# Side-chain swaps in a minibinder against a bacterial TerB family tellurite resistance protein

Target sequence: MPPLSELGKFKRLAELFVLAMKVNLTITHEQHQMAIYCLTEYGLSEHQAESFLNSGFEKLERGLIRNPELVMQAVADAFRPRDHGYILSQIQAILETQPITEEVQKFFDRCCEYLYHEM

Starting binder sequence: NILREWIEEILERRRGLRLLFEAVNDFLEDSKPSRPDKKAARKILRELFKINRELNKALRVLIALAAEEEEEDDDDDDDD

Predicted starting complex, target first:
């Protein structure tokens, strides 16, 4: 389990993954499980990762995530630039569990504007 | 089960790639590299991204197979 002082940044990351999952409005099992595995790379159990994702879904349902770019900025601020490229690869893994639509490509391009600084 | 073990192997490989991502990004940010070295480092990052993408394709297949096996086992669960 990661230190308590770092849970806030993983909650932010889970919010971004929820946004990635909801781009096409339907969520598949493969997509959801991929997001869980991405979070476990930071030391969370699968149960804890699912709890973080559920919290993000609740925020989205309550209208608390009105601007996806604010979540992208929050993740970029919470994680070091050295982590940003890998986070993009995790977002891509979640997005690619389903067909690549124009909306999927737009979402990924926006994430790159916040997380892919040099590349 | 074997599908779970293979999933763990893929996740271990992703963790290793994460370390390479970090090392290359540290080089770009800390060392003020020459233009040719900067270009080479960016090419390396693009290749690491492609490698991770292929690992994730394999992981997606394993996730789907594990889900199919779990549905068959869950249909027989009547212990309670």
């Amino acid at each position: 389990m990661p230190p308590l002082s770092e849970l806030g940044k993983f909650k932010r990351l889970a919010e971004l993954f929820v946004l990635a999952m909801k781009v096409n409005l339907t969520i598949t099992h493969e997509q959801h499980q991929m997001a869980i595995y991405c979070l476990t790379e930071y030391g969370l159990s699968e149960h804890q990762a699912e709890s973080f994702l559920n919290s993000g879904f609740e925020k989205l349902e309550r209208g608390l995530i009105r601007n996806p770019e604010l979540v992208m900025q929050a993740v970029a601020d919470a994680f070091r630039p050295r982590d940003h490229g890998y986070i993009l690869s995790q977002i891509q893994a979640i997005l690619e569990t389903q067909p690549i639509t124009e909306e999927v490509q737009k979402f990924f391009d926006r994430c790159c504007e916040y997380l892919y600084h040099e590349m | 089960n074997i599908l779970r073990e293979w999933i763990e192997e893929i996740l271990e490989r992703r963790r290793g790639l994460r370390l390479l991502f970090e090392a290359v990004n540290d080089f770009l940010e800390d060392s003020k590299p020459s233009r040719p070295d900067k270009k080479a480092a960016r090419k390396i990052l693009r290749e690491l991204f492609k490698i991770n993408r292929e690992l994730n394709k394999a992981l997606r297949v394993l996730i789907a197979l594990a889900a199919e096996e779990e549905e068959e086992d869950d249909d027989d669960d009547d212990d309670d």

All structures and outcomes below were computed predictions of the binding interface, not measurements.

## 1. R53H + R60Q

Binder Arg53 lay against target Gln92 and formed a salt bridge with Glu96, while binder Arg60 touched target Thr97. The design was predicted to bind about as well as the starting sequence, which remained the parent. His53 hydrogen-bonded to Glu96 and Gln60 still reached Thr97, so polar replacements apparently sufficed.

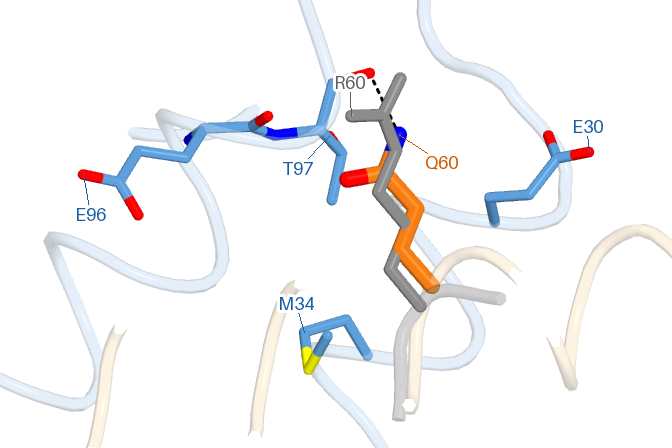
R60Q is shown near target Glu96 and Thr97, with the old side chain gray, the new one orange and target residues blue. Each close-up shows one of several predicted models, with close polar atoms joined by dashes; a bond that most other predictions lack is treated as absent in the text.

## 2. L11V + D26E

Binder Leu11 rested on target Tyr37, and binder Asp26 paired with target Arg82. In the prediction, this mutant looked like a step backward and was dropped. Both interactions survived, and binder Glu22 gained a salt bridge to target Arg80, so the contacts did not explain the decline.

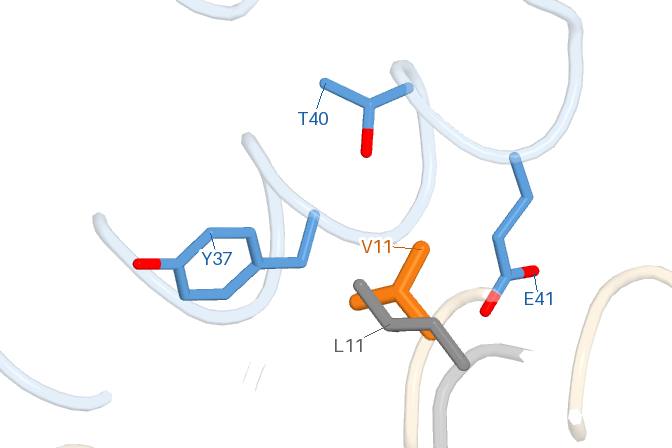
L11V is shown with target Tyr37, Thr40 and Glu41.

## 3. F49L

Binder Phe49 contacted target Leu88, Ser89, Gln92 and Phe108. As modelled, the swap probably left recognition intact, and the parent sequence was kept. Leu49 met target Gly85, Tyr86 and Met119 instead, suggesting that another hydrophobic residue could find alternative packing.

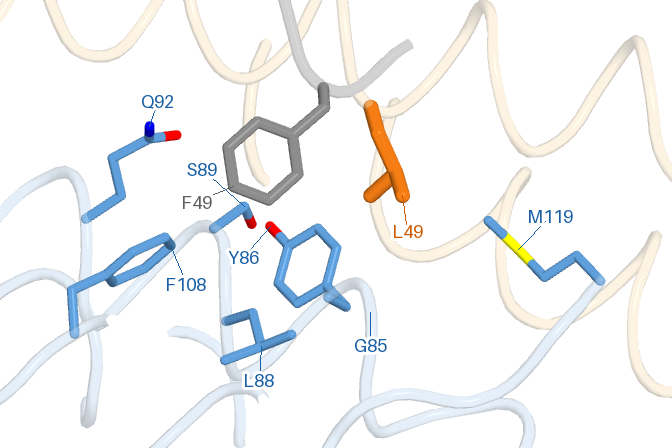
F49L is shown among target Gly85, Tyr86, Leu88, Ser89, Gln92, Phe108 and Met119.

## 4. R42K

Binder Arg42 formed a salt bridge with target Glu118. After the swap, the binder was expected to bind as before, and Arg42 was retained. Lys42 only grazed Glu118, which implied that the bridge contributed little.

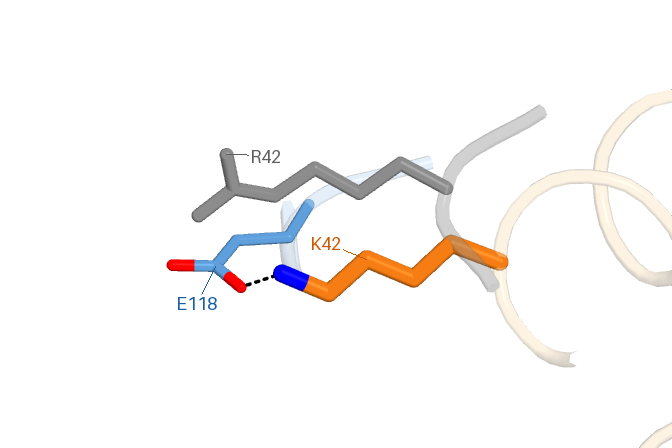
R42K is shown beside target Glu118.

## 5. F49D + L59V

Binder Phe49 sat against the patch around target Leu88, and binder Leu59 against target Met34 and Tyr37. The computed effect on binding was strongly unfavorable, and the design was discarded. No reliable binding arrangement emerged. Burying a carboxylate among nonpolar groups may have been costly, although the shorter Val59 could also have contributed.

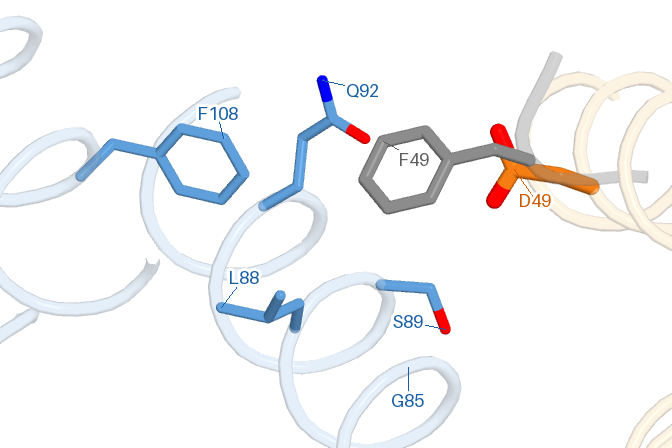
F49D is shown with target Leu88, Ser89, Gln92 and Phe108.

## 6. R4Q + I7P

Early in the binder's first helix, Arg4 paired with target Glu46 and Ile7 touched target Tyr37. This variant was a weaker predicted binder than the parent sequence and was set aside. Gln4 made no lasting contact, and Pro7 scarcely reached Tyr37. The lost salt bridge, reduced packing or proline's tendency to disrupt helices could each have been responsible.

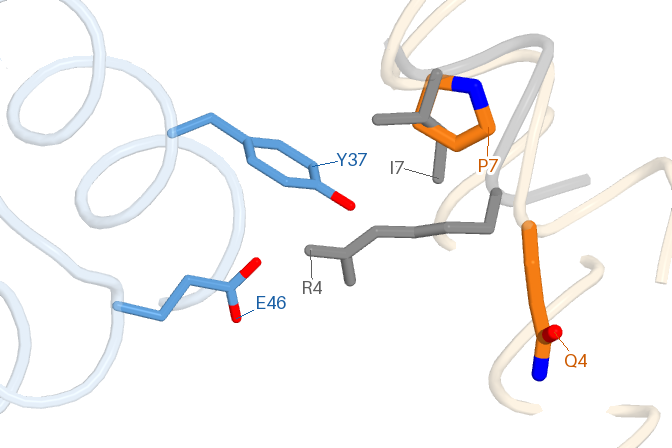
R4Q + I7P is shown with target Tyr37 and Glu46.

## 7. N52H

Asn52, in the binder's second helix, hydrogen-bonded to target Ser89. The modelled mutant looked like a large improvement and became the parent sequence. His52 hydrogen-bonded to both Tyr86 and Ser89 of the target and also packed against them. Its imidazole ring probably suited these hydroxyl-bearing residues by combining polar nitrogens with a flat packing surface.

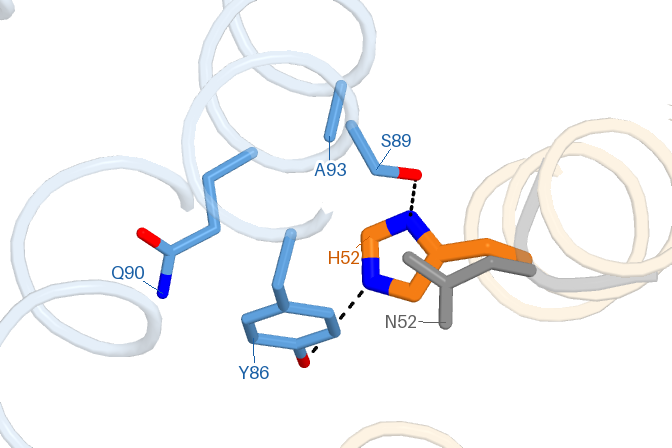
N52H is shown with target Tyr86, Ser89, Gln90 and Ala93.

## 8. I7M + R60S

Binder Ile7 contacted target Tyr37, and binder Arg60 lay along target Glu96 and Thr97. According to the prediction, the swaps probably impaired recognition, and neither was kept. Met7 and Ser60 made only glancing contacts. Since Gln60 had been tolerated, any cost at that position more likely reflected lost reach than lost charge.

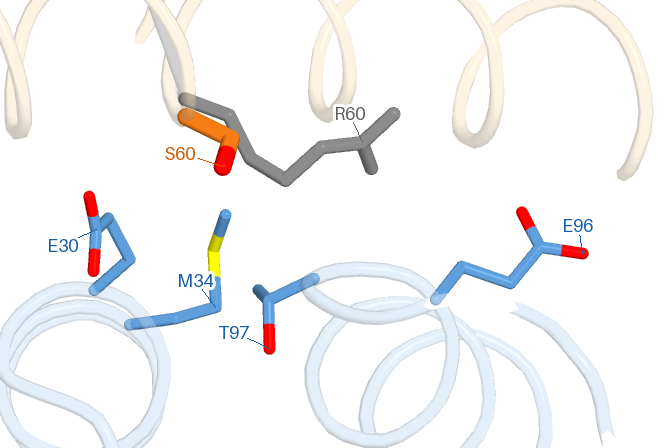
R60S is shown with target Glu30, Met34, Glu96 and Thr97.

## 9. F21L + E29P + R60N

Binder Phe21 covered target Gly85, Tyr86 and Ser89, binder Glu29 had no stable partner, and Arg60 touched target Glu96 and Thr97. After these swaps, the binder was predicted to bind far more loosely, and the parent sequence stood. The complex could not be modelled with confidence. A helical proline and the missing aromatic ring were plausible causes, but neither was isolated.

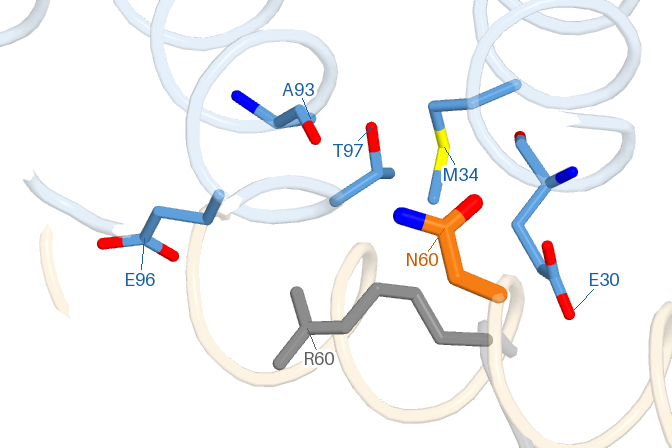
R60N is shown near target Glu96 and Thr97, with the variant superimposed on the earlier design's pose.

## 10. I7V + N56G + I63Y

Binder Ile7 touched target Tyr37, binder Asn56 met target Met34 and Ala93, and binder Ile63 met target Glu30, Gln33 and Tyr37. The predicted effect was highly unfavorable, and the swaps were rejected. The binder's placement was uncertain. Glycine may have destabilized the second helix, or the bulky tyrosine may have crowded the interface.

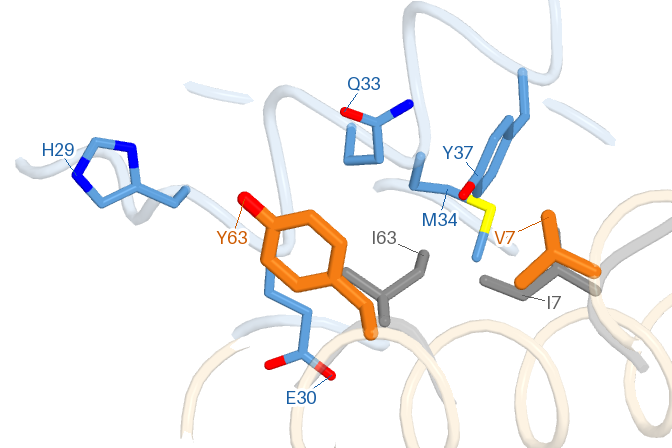
I7V + I63Y is shown with target Glu30, Gln33, Met34 and Tyr37.

## 11. F21E + N25Y

Binder Phe21 rested on target Gly85, Tyr86 and Ser89, while binder Asn25 hydrogen-bonded to the backbone of target Arg82. The design was computed to be a weaker binder and was not adopted. Glu21 retained only Tyr86, and Tyr25 touched Arg82 without the hydrogen bond. Either loss could have mattered.

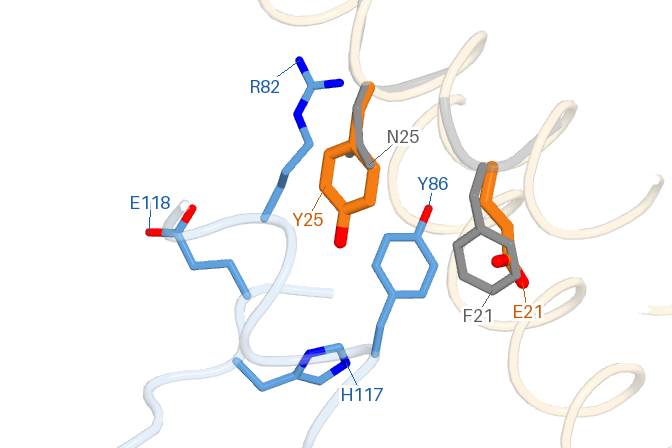
F21E + N25Y is shown near target Arg82 and Tyr86, with the old binder superimposed on the new pose.

## 12. L11Y + R14M + L45A

Binder Leu11 contacted target Tyr37, binder Arg14 formed a salt bridge with target Glu41, and binder Leu45 lacked a consistent contact. In the model, this mutant looked like a large step backward and was dropped. No dependable pose was obtained. Methionine cannot form a salt bridge and tyrosine needs more room than leucine, but their separate effects remained unknown.

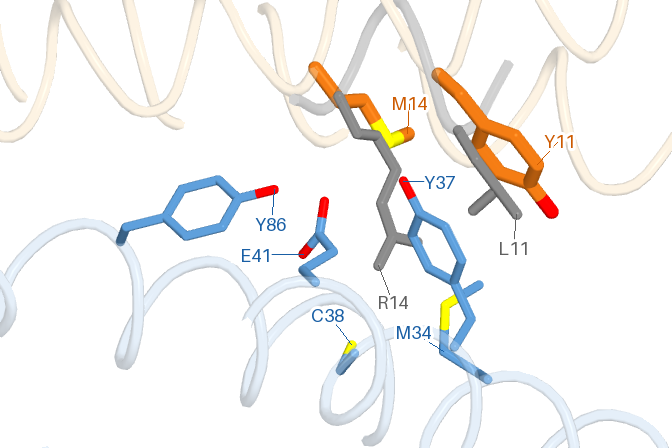
L11Y + R14M is shown with target Tyr37, Cys38 and Glu41.

## 13. F21D

This swap changed only binder Phe21, whose ring lay across target Gly85, Tyr86 and Ser89. As modelled, it probably impaired recognition severely, so Phe21 stayed. Asp21 touched only Tyr86, binder His52 lost its hydrogen bond to Ser89, and binder Glu22 lost its bridge to target Arg82. The ring thus appeared to provide packing and support for neighboring interactions that a small, charged residue could not.

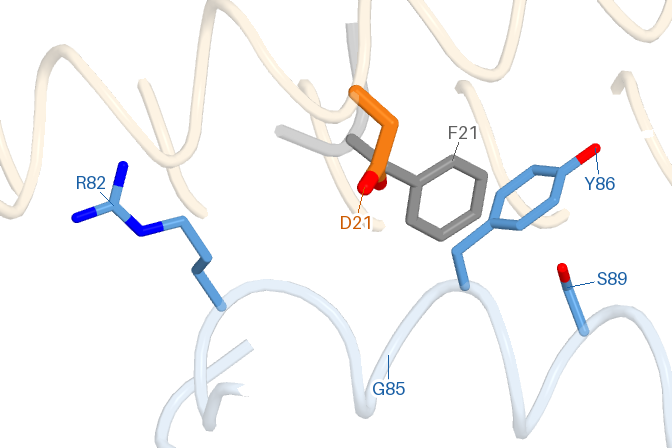
F21D is shown with target Arg82, Gly85, Tyr86 and Ser89.

## 14. L45I + F49L

Binder Leu45 had no regular partner, and Phe49 touched target Leu88 and Ser89. After the swaps, binding was predicted to be much as before, and the parent sequence was unchanged. Ile45 reached target Met119 and Leu49 shifted to target Gly85 and Tyr86, again suggesting tolerance for different hydrophobic shapes.

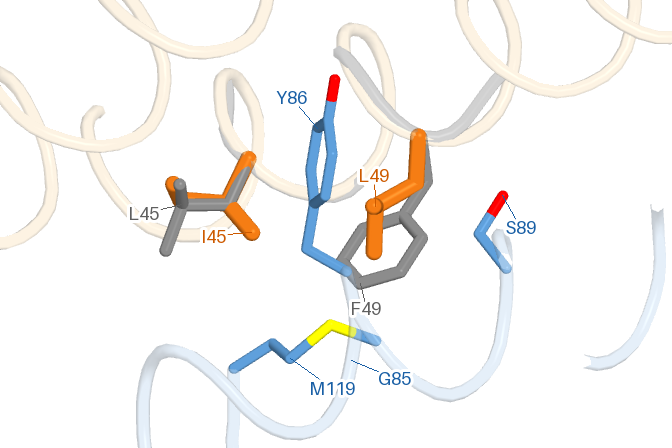
L45I + F49L is shown near target Gly85, Tyr86 and Met119, with the old binder superimposed on the new pose.

## 15. R18E + E22D + R42K

Binder Arg18 lay against target Tyr42 and Tyr86 and hydrogen-bonded to the Glu41 backbone. Binder Glu22 paired with target Arg82, and binder Arg42 bonded to the backbone of target Met119. The computed effect was strongly unfavorable, and the design was discarded. Asp22 kept the salt bridge, but Lys42 disengaged and Glu18 retained only Tyr86. Charge reversal near target Glu41 was a plausible cause, though it was not tested alone.

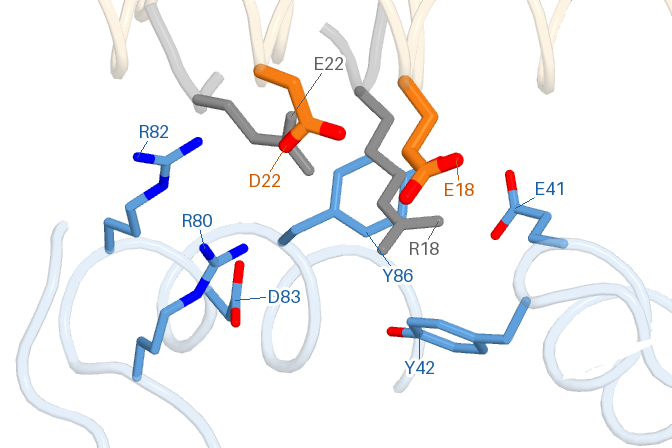
R18E + E22D is shown with target Glu41, Tyr42, Arg82, Asp83 and Tyr86.

## 16. R18K + P33S

Binder Arg18 engaged target Tyr42, Tyr86 and the Glu41 backbone, whereas Pro33, in the binder's loop, made no sustained contact. The variant was a stronger predicted binder and became the parent sequence. Lys18 stayed against both tyrosines without the backbone hydrogen bond, and Ser33 found no partner. The contacts did not account for the gain, and neither swap could be credited alone.

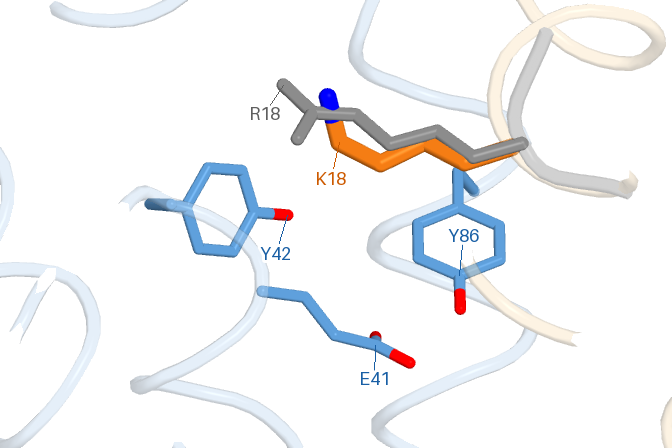
R18K is shown with target Glu41, Tyr42 and Tyr86.

## 17. N25A + L28I + E29L

Late in the binder's first helix, Asn25 bonded to the backbone of target Arg82, Leu28 had no persistent contact, and Glu29 touched target Pro81. The mutant looked like an improvement in the prediction and was carried forward. Ala25 still touched Arg82, Ile28 reached target Met119, and Leu29 met Pro81, Arg82 and Met119. Together, the added nonpolar packing probably outweighed the lost hydrogen bond.

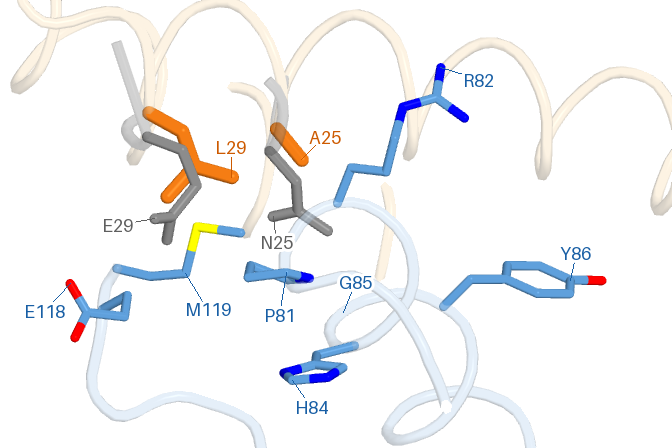
N25A + E29L is shown with target Pro81, Arg82 and Met119.

## 18. A64K

Binder Ala64 rested against target Glu30. In the model, the swap probably left recognition intact, and it was not retained. Lys64 touched Glu30 without forming a salt bridge, which may explain why the complementary charge brought no clear benefit.

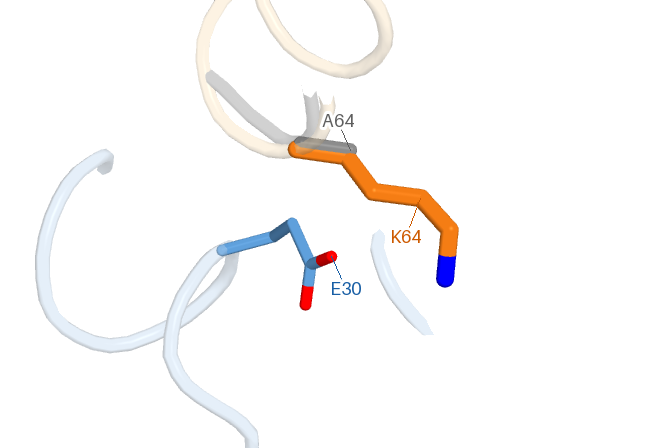
A64K is shown beside target Glu30.

## 19. E22L

Binder Glu22 formed a salt bridge with target Arg82 but also sat near the like-charged target Asp83. After the swap, the binder was expected to bind as before, and the parent sequence was kept. Leu22 packed against both residues, so relief of repulsion may have offset the lost bridge.

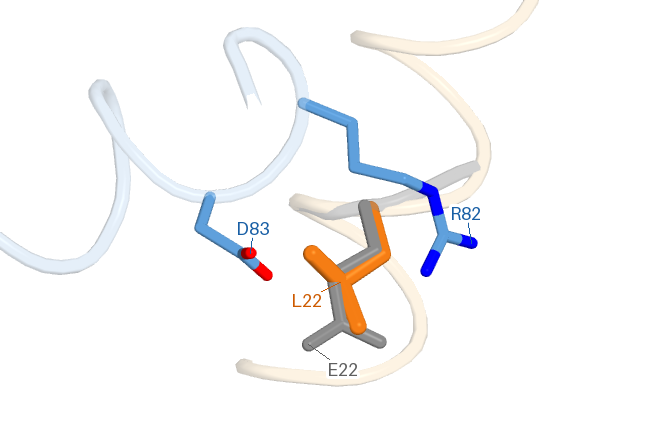
E22L is shown with target Arg82 and Asp83.

## Final design and interface preferences

The best design was design 17, which carried R18K + N25A + L28I + E29L + P33S + N52H. Its interface was modelled confidently, and it was predicted to bind far better than the starting sequence.

Final binder sequence: NILREWIEEILERRRGLKLLFEAVADFILDSKSSRPDKKAARKILRELFKIHRELNKALRVLIALAAEEEEEDDDDDDDD

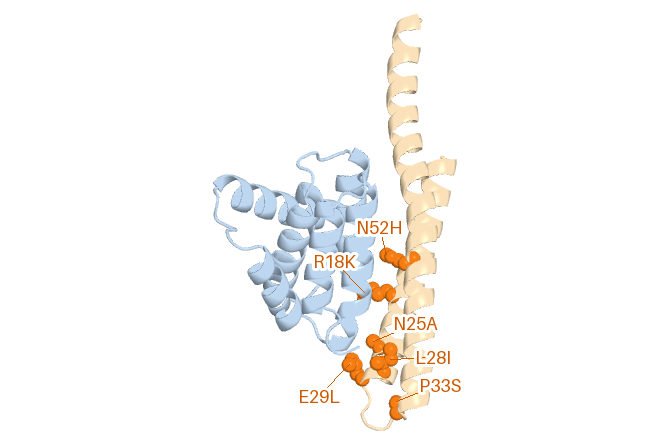
The final complex is shown with the target pale blue, the binder pale orange and side chains that differ from the start as orange spheres.

The predictions favored close coverage of target Gly85, Tyr86 and Ser89. Single swaps gave the clearest evidence, supporting phenylalanine at binder position 21 for packing and histidine at 52 for both packing and hydrogen bonds. Combined swaps supported binder Lys18 against target Tyr42 and Tyr86, introduced with loop Ser33, and nonpolar residues at 25, 28 and 29 facing target Pro81, Arg82 and Met119. Less directly, they favored keeping binder Ile7, Leu11, Leu59 and Ile63 around target Tyr37, binder Arg14 opposite target Glu41, and a long polar side chain at 60.

Binder positions 22, 42, 53 and 64 tolerated some change, and 49 accepted leucine. The predictions most clearly disfavored aspartate at 21. Other acidic replacements at 18, 21 or 49, and proline or glycine within the helices, also appeared best avoided, although each was tested only alongside other swaps.